The target is CytR, a DNA-binding transcriptional regulator from bacteria.

Target sequence: MHRKLELPTVHIDNLTAAFDAVNYLYEQGHNRIGCIAGPEEMPLCHYRLQGYVQALRRCGIMVDPQYIARGDFTFEAGSKAMQQLLDLPQPPTAVFCHSDVMALGALSQAKRQGLKVPEDLSIIGFDNIDLTQFCDPPLTTIAQPRYEIGREAMLLLLDQMQGQHVGSGSRLMDCELIIRGSTRALP
Starting binder: MRRRRRRTLRAAVRVEVDDHVLLVALYEDDGGEYEFEVFDVGRSPAGRVEVTFGDLSPDASDRTIERYVRFFAEIQAEVLRAFRRR

Backbone model:
């Protein structure tokens, strides 16, 4: 019986990736930055939320719980979460989403409420799924290094197959922010 | 040995490279995260590495799951061929 802590693991640095995305929005001039977070029970969502919180704190922005909405990684949840944020008395000017699917739902909702992206609202997703190149506008998102994840995993497996001891720690892979058309600098 | 009920097998693919047969299996765990296990079936000491992808939603479609398993398996085959080891 294998447990996560008993095996070597390869995964992305969710905290740093989220931190960098939110910091990018701050550098673009946004001071009211929302978050559409995934489920509380998912460890990756915990770290992505920590990255959001830490980036805001570093930028001197008070974390307001009203600016954090939750979804379940579905398009519909992203749409509903965005409605919640846009209905606030002072809506965010930029929103960081824990997934592209939720970001696409958020984009759809913003359009239904008469907003233009990126002119009225900036949106960042996470994953860099293929649809993000083809949506309107194309979505700024965080790319997971899928090839390098697979390569690192196989290199560890080859060491194991050659009888070498491979420690059971996490190997964290860096992500890349892919800037497309869903974000803009504020004047 | 049966796997604990903390994760569910979603897909598995066999990849043959030279005289190795790799099994690439994708599981969904209790938290909705996806994990891969890769190991050489029946020819060498078992090795296992977990890979967590964070870009699959909970309950991703079977088509999406199969595409990711094949993508990951092809990377494994590529790396093994490059090392030319057994």
């Amino acid at each position: 019986m294998h447990r996560k802590l008993e095996l070597p693991t390869v995964h992305i640095d969710n905290l740093t990736a989220a931190f960098d995305a939110v910091n990018y929005l701050y550098e673009q001039g946004h001071n009211r930055i929302g978050c559409i977070a995934g489920p509380e029970e998912m460890p990756l969502c915990h770290y992505r939320l920590q990255g959001y919180v830490q980036a805001l704190r570093r930028c001197g922005i008070m974390v307001d719980p009203q600016y954090i909405a939750r979804g379940d990684f579905t398009f519909e949840a992203g749409s509903k979460a965005m409605q919640q944020l846009l209905d606030l008395p002072q809506p965010p000017t930029a929103v960081f989403c824990h997934s592209d699917v939720m970001a696409l739902g958020a984009l759809s909702q913003a359009k239904r409420q008469g907003l233009k992206v990126p002119e009225d609202l900036s949106i960042i997703g996470f994953d860099n799924i293929d649809l993000t190149q083809f949506c309107d506008p194309p979505l700024t998102t965080i790319a997971q290094p899928r090839y390098e994840i697979g390569r690192e995993a196989m290199l560890l497996l080859l060491d194991q197959m050659q009888g070498q001891h491979v420690g059971s720690g996490s190997r964290l892979m860096d992500c890349e922010l892919i800037i497309r058309g869903s974000t803009r600098a504020l004047p | 040995m049966r796997r604990r009920r903390r994760r569910t097998l979603r897909a598995a693919v066999r990849v043959e490279v030279d005289d190795h047969v790799l099994l690439v299996a994708l599981y969904e765990d209790d938290g909705g995260e996806y994990e891969f296990e890769v190991f050489d079936v029946g020819r060498s000491p078992a090795g296992r590495v977990e890979v967590t992808f964070g870009d699959l939603s909970p309950d991703a479609s079977d088509r999406t799951i199969e595409r990711y398993v094949r993508f990951f398996a092809e990377i494994q085959a590529e790396v093994l061929r490059a090392f030319r080891r057994r």

Every structure and binding effect described here is a computed estimate, and only experiments could confirm it.

Q: The first round makes two replacements in strand 4 of the binder, E50H + T52E. What happens to binding?

A: It is predicted to improve, so both replacements carry forward into the reference. The contacts hardly explain why. Before and after, residue 50 packs against the target's L7 and T9 and pairs backbone to backbone with P8 and V10, while residue 52 pairs the same way with V10. The strand's backbone pairing tolerates both new side chains, but the round cannot say which of them helps.

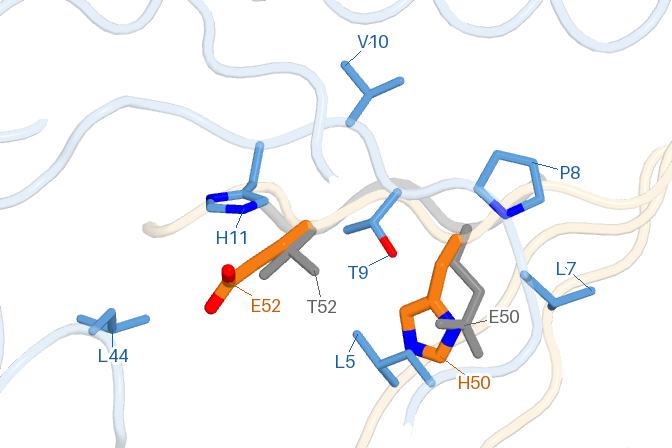
E50H + T52E beside the target's L7, P8, T9 and V10, with old side chains gray, new ones orange and target residues blue. Dashes in these pictures mark polar contacts in a single prediction; only those that persist from model to model count as bonds in the text.

Q: Next comes a single replacement in the loop after strand 4, D55N. Does trading the acid for its amide help?

A: No, predicted affinity falls, and D55 stays in the reference. D55 forms a salt bridge with the target's R146, although it also sits close to the like-charged D127. N55 loses the salt bridge and rests against F73 instead, and nearby the binder's P58 lets go of M42. The likely reason is charge: asparagine has none to offer R146.

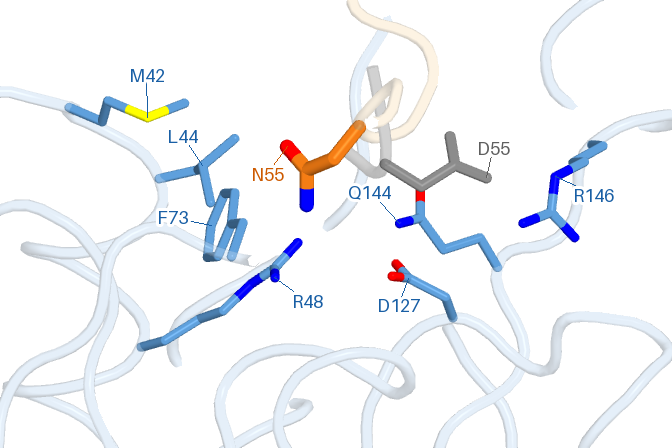
D55N, with the target's F73, D127 and R146 among the residues drawn.

Q: What if three places change at once: E35K in strand 3, R48I in a loop and I75Y on helix 1?

A: This version is far less likely to bind, by the model, and is dropped. In the reference, E35 and the binder's R48 both pack against L7, R48 also hydrogen-bonds through its backbone to Q160, and I75 sits on Y147 and G150. With the three replacements, the model cannot place the binder reliably, so there are no new contacts to interpret. The blame cannot be divided among the three.

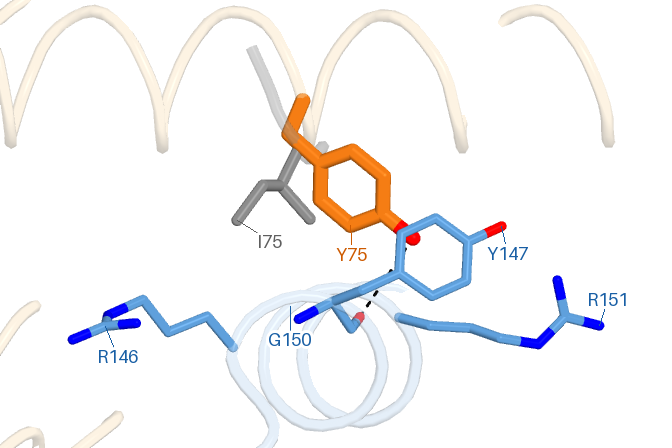
I75Y, near the target's R146, Y147, G150 and R151.

Q: G47D gives a loop glycine an acidic side chain. What does that do?

A: It is predicted to be beneficial, and D47 joins the reference. G47 only grazes L157, Q160 and M161, whereas D47 packs against Q160. Around it, the binder's H20 and R43 now reach M161, and R43's side chain hydrogen-bonds to the backbone of Q160, though D40 gives up M161. Since this is the only replacement, the gain belongs to it. Probably it helps simply to have a side chain where glycine has none.

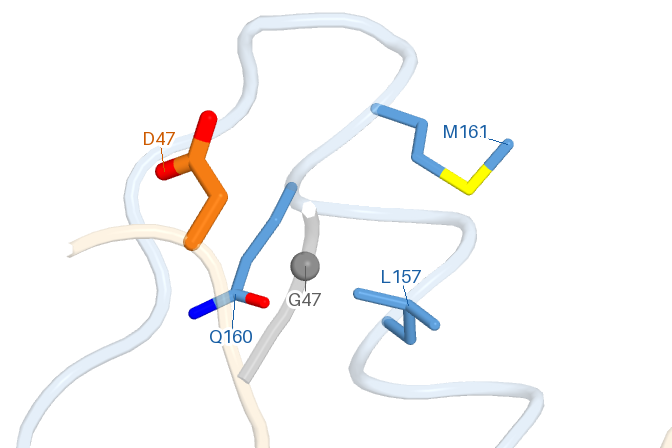
G47D, beside the target's L157, Q160 and M161.

Q: How does the binder take V51W + D55L + F72Y, which touch strand 4, the loop after it and helix 1?

A: Badly: it is predicted to bind far more weakly, and the reference stands. The modelled pose shifts. W51 and L55 have no steady contact with the target, so D55's salt bridge to R146 is gone, and Y72 keeps G150 but loses I149. Leucine cannot replace the charge that pairs with R146, which may be part of the problem, but the round does not separate the three.

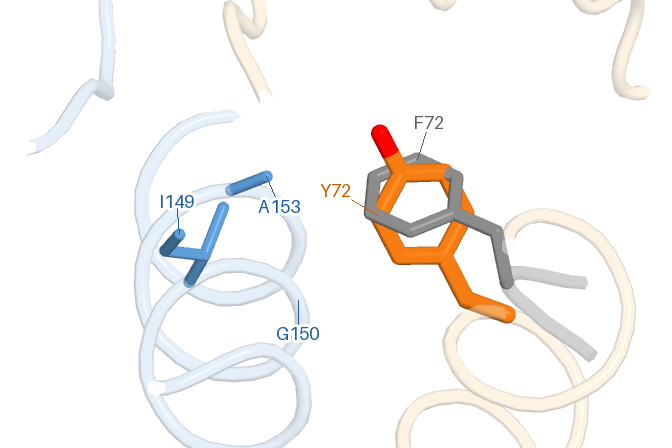
F72Y, with the target's I149, G150 and A153.

Q: Can R43H in a loop and I75W on helix 1 do better?

A: Predicted binding is essentially unchanged, so neither is adopted. In the reference, R43 holds the backbone of Q160 and packs on M161, while I75 rests on Y147 and G150. Both new side chains lose steady contact because the binder settles in a different pose. The listed contacts do not show what makes up for those losses, so this is weak evidence about either position.

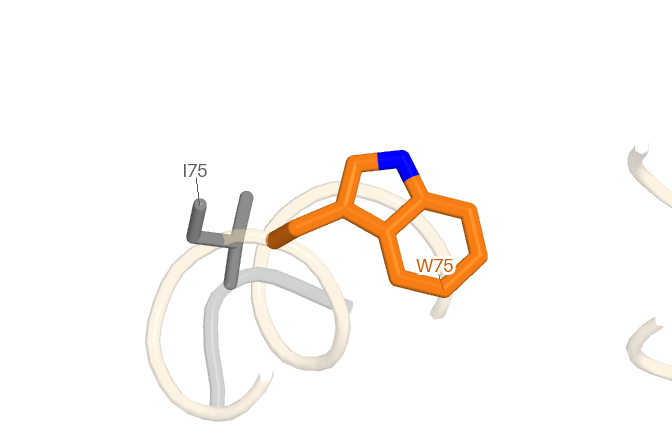
I75W, with the old binder laid onto the new pose and no target residue close enough to be drawn.

Q: The next round pairs R43K with L80G, on helix 1. Does the interface hold up?

A: Less well: predicted affinity drops, and both are left out. K43 keeps the positive charge but loses the hydrogen bond to the backbone of Q160 and merely brushes M161. G80 scarcely meets M154, where L80 packs firmly. The binder's L22 gains L157 and M161, evidently not enough to compensate. Glycine's lack of a greasy side chain probably contributes, though the two effects are not isolated.

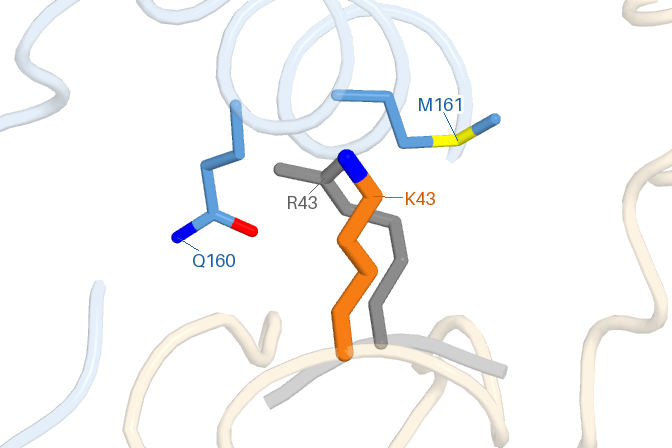
R43K, near the target's Q160 and M161.

Q: What follows from E33K + F39Y in strand 3 together with Q76K on helix 1?

A: The model sees no real change, and the reference is kept. E33 packs on M42 and P43, F39 only skims L157, and Q76 hydrogen-bonds to the backbone of G150 while packing on M154. All of that goes as the pose moves, leaving K76 with a faint touch on I129. As the binder sits elsewhere, the similar result does not show that these side chains are interchangeable in the original pose.

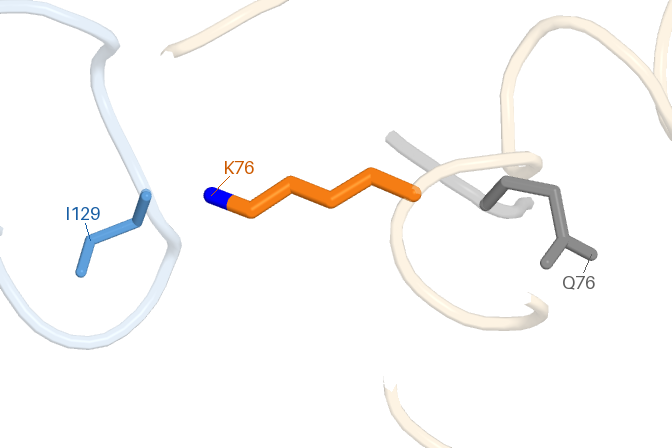
Q76K, with the old binder laid onto the new pose near the target's I129.

Q: D55N returns, alone, now that D47 is in place. Does the new background change its effect?

A: It is again predicted to be deleterious, and D55 remains. This time N55 makes hydrogen bonds to the target's R48 and D127, but it loses the salt bridge to R146 and its packing on Q144. As before, the missing charge is the likeliest cause; the new polar contacts do not appear to cover the loss.

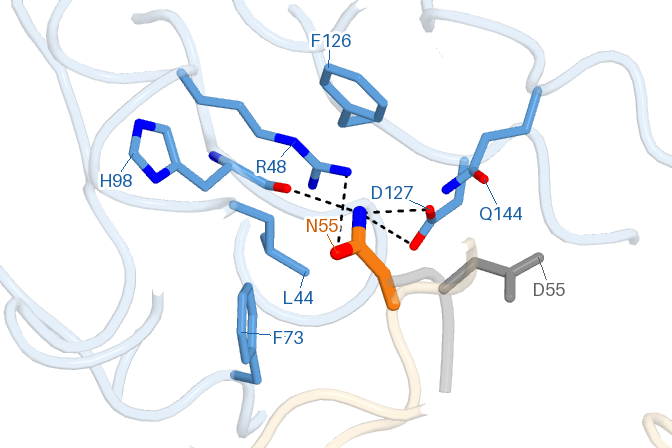
D55N, with the target's R48, D127 and Q144 among the residues drawn.

Q: On helix 1, what do E78A + V79I do?

A: Together they leave the design less likely to bind, by the model, so neither is kept. E78 hydrogen-bonds to Y147 and packs on it; A78 has no steady contact. I79 keeps R151 and M154 but gives up L155. Alanine has no polar group with which to answer Y147, a plausible reason, although V79I may share the cost.

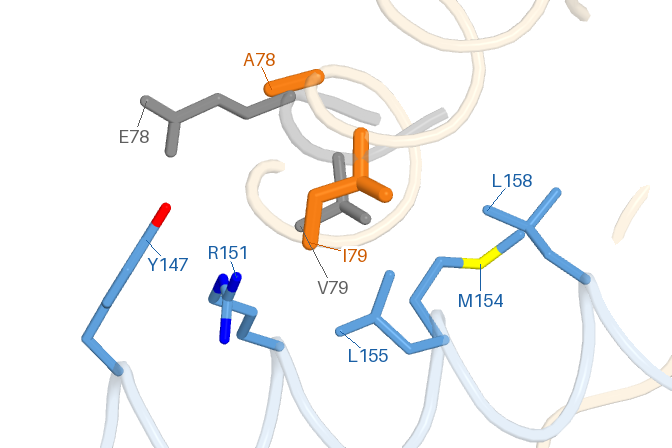
E78A + V79I, beside the target's Y147, R151, M154 and L155.

Q: Three small changes come next: G31S and S57A in loops, and F83L near the end of helix 1. What is the result?

A: The design is predicted to bind more tightly, and all three enter the reference. S31 packs on E41, where G31 only brushed M42. A57 grazes F73 just as S57 did. L83 trades L158 and Q162 for L155, while L80 picks up L158. The binder also loses some contacts around Q160 and M161. Leucine remains greasy enough for this patch, but no single replacement can claim the gain.

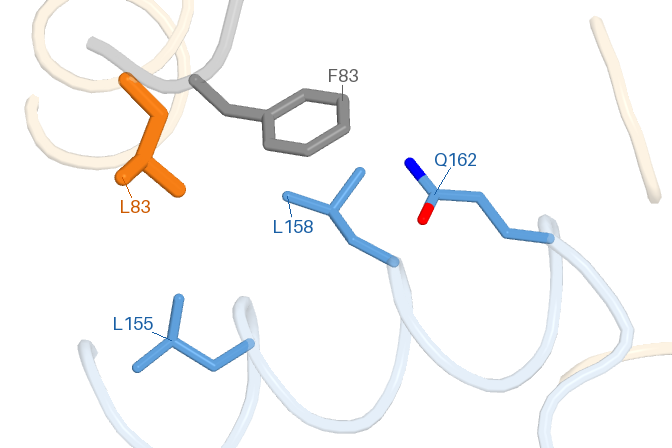
F83L, near the target's L155, L158 and Q162.

Q: Would a larger aromatic help in strand 2, through H20Y?

A: It is predicted to be neutral, and H20 stays. Y20 packs on L158 and M161, where H20 barely meets M161, and E35 gains a salt bridge with K4. More contact does not translate into better predicted binding here, and the contacts do not say why.

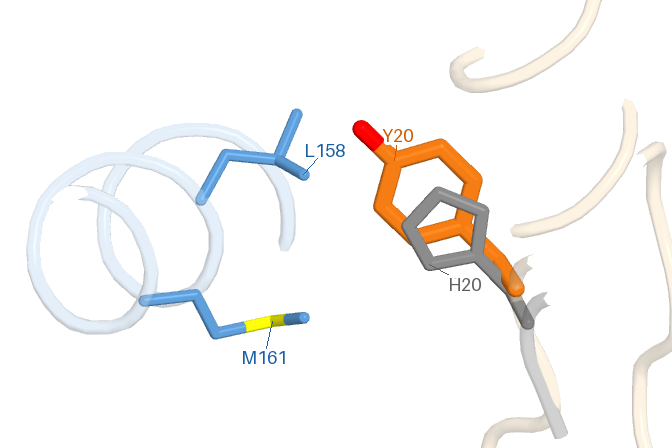
H20Y, with the target's L158 and M161.

Q: E33D shortens an acid in strand 3, and D55N comes with it. How does the pair fare?

A: Predicted binding is reduced, and the reference is unchanged. D33 keeps P43 but loses M42, L44 and the hydrogen bond to L44's backbone, probably because aspartate is shorter. N55 gains hydrogen bonds to the target's R48, D127 and the backbone of H98, yet again gives up the salt bridge to R146. Either change could be responsible.

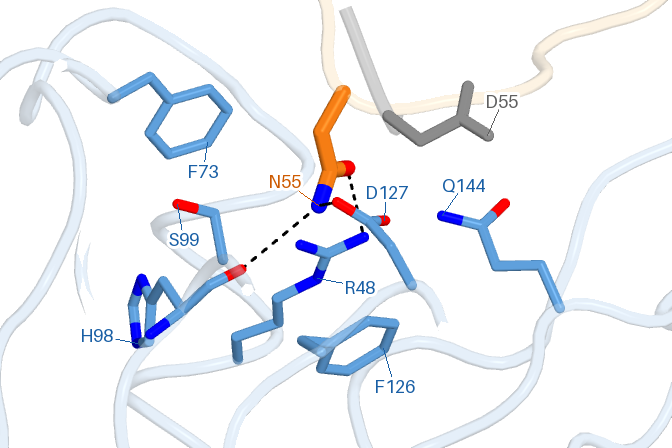
D55N, with the target's R48, H98 and D127 among the residues drawn.

Q: D55N appears once more, now with E35V in strand 3 and A82D on helix 1. What happens?

A: Predicted affinity rises, and all three are carried forward. N55 still loses the salt bridge to R146, but D82 forms a hydrogen bond to Y147, which alanine could not do. V35, like E35, has no steady contact. The backbones of the binder's R48 and G54 now bond to Q160 and Q144, and I75 swaps G150 for R146. Given its earlier results, D55N may be tolerated rather than helpful, but this round cannot settle that.

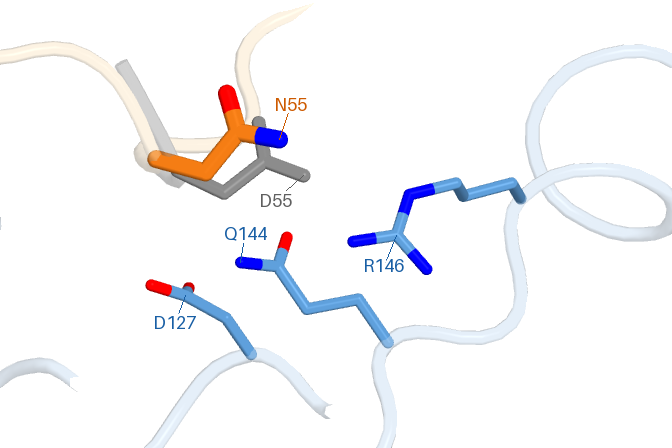
D55N, near the target's D127, Q144 and R146.

Q: Last, E66D shortens another acid on helix 1. Does it matter?

A: The model finds it about equal to the reference, so E66 is retained. Neither side chain has steady contact with the target, which fits the lack of effect.

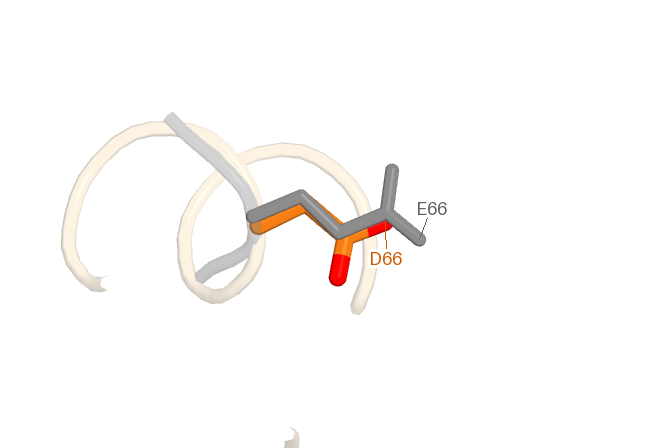
E66D, with no target residue close enough to be drawn.

The best design overall is therefore the one from the E35V + D55N + A82D round, predicted to bind far better than the starting binder.

Final binder: MRRRRRRTLRAAVRVEVDDHVLLVALYEDDSGEYVFEVFDVGRSPADRVHVEFGNLAPDASDRTIERYVRFFAEIQAEVLRDLRRR

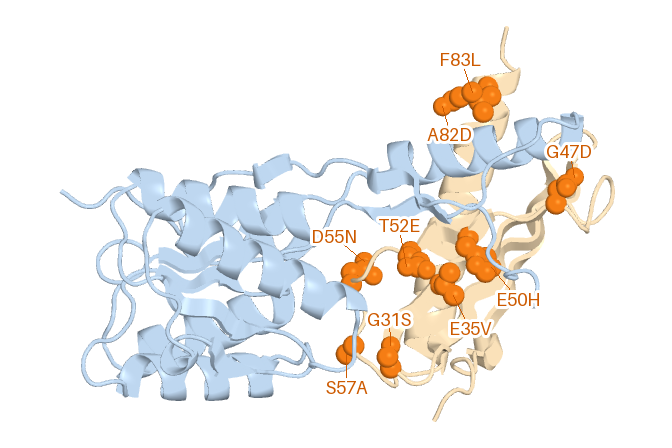
The whole final complex, target pale blue and binder pale orange, with side chains that differ from the start as orange spheres.

What does this target want from a binder? The predictions favor a strand pairing with P8 and V10 through residues 50 and 52, where histidine and glutamate serve well together. They also favor a greasy helix face: F72, I75, V79, L80 and L83 lie along Y147, G150, M154 and L155. Among them, polar or charged groups answer specific partners: Q76 the backbone of G150, and D82 the side chain of Y147. At 47, aspartate beside Q160 has the clearest support, having been tested alone. At 33, glutamate reaches L44's backbone, and the shorter aspartate does not.

Be wary of losing the charge at 55. Asparagine looks worse each time it is tested alone, yet it sits in the best design, so restoring D55 there is worth testing. Glycine at 80, alanine at 78 and bulky aromatics at 51 or 75 brought no predicted gain, though always in company with other changes. And extra contact, as H20Y shows, is no guarantee of tighter predicted binding.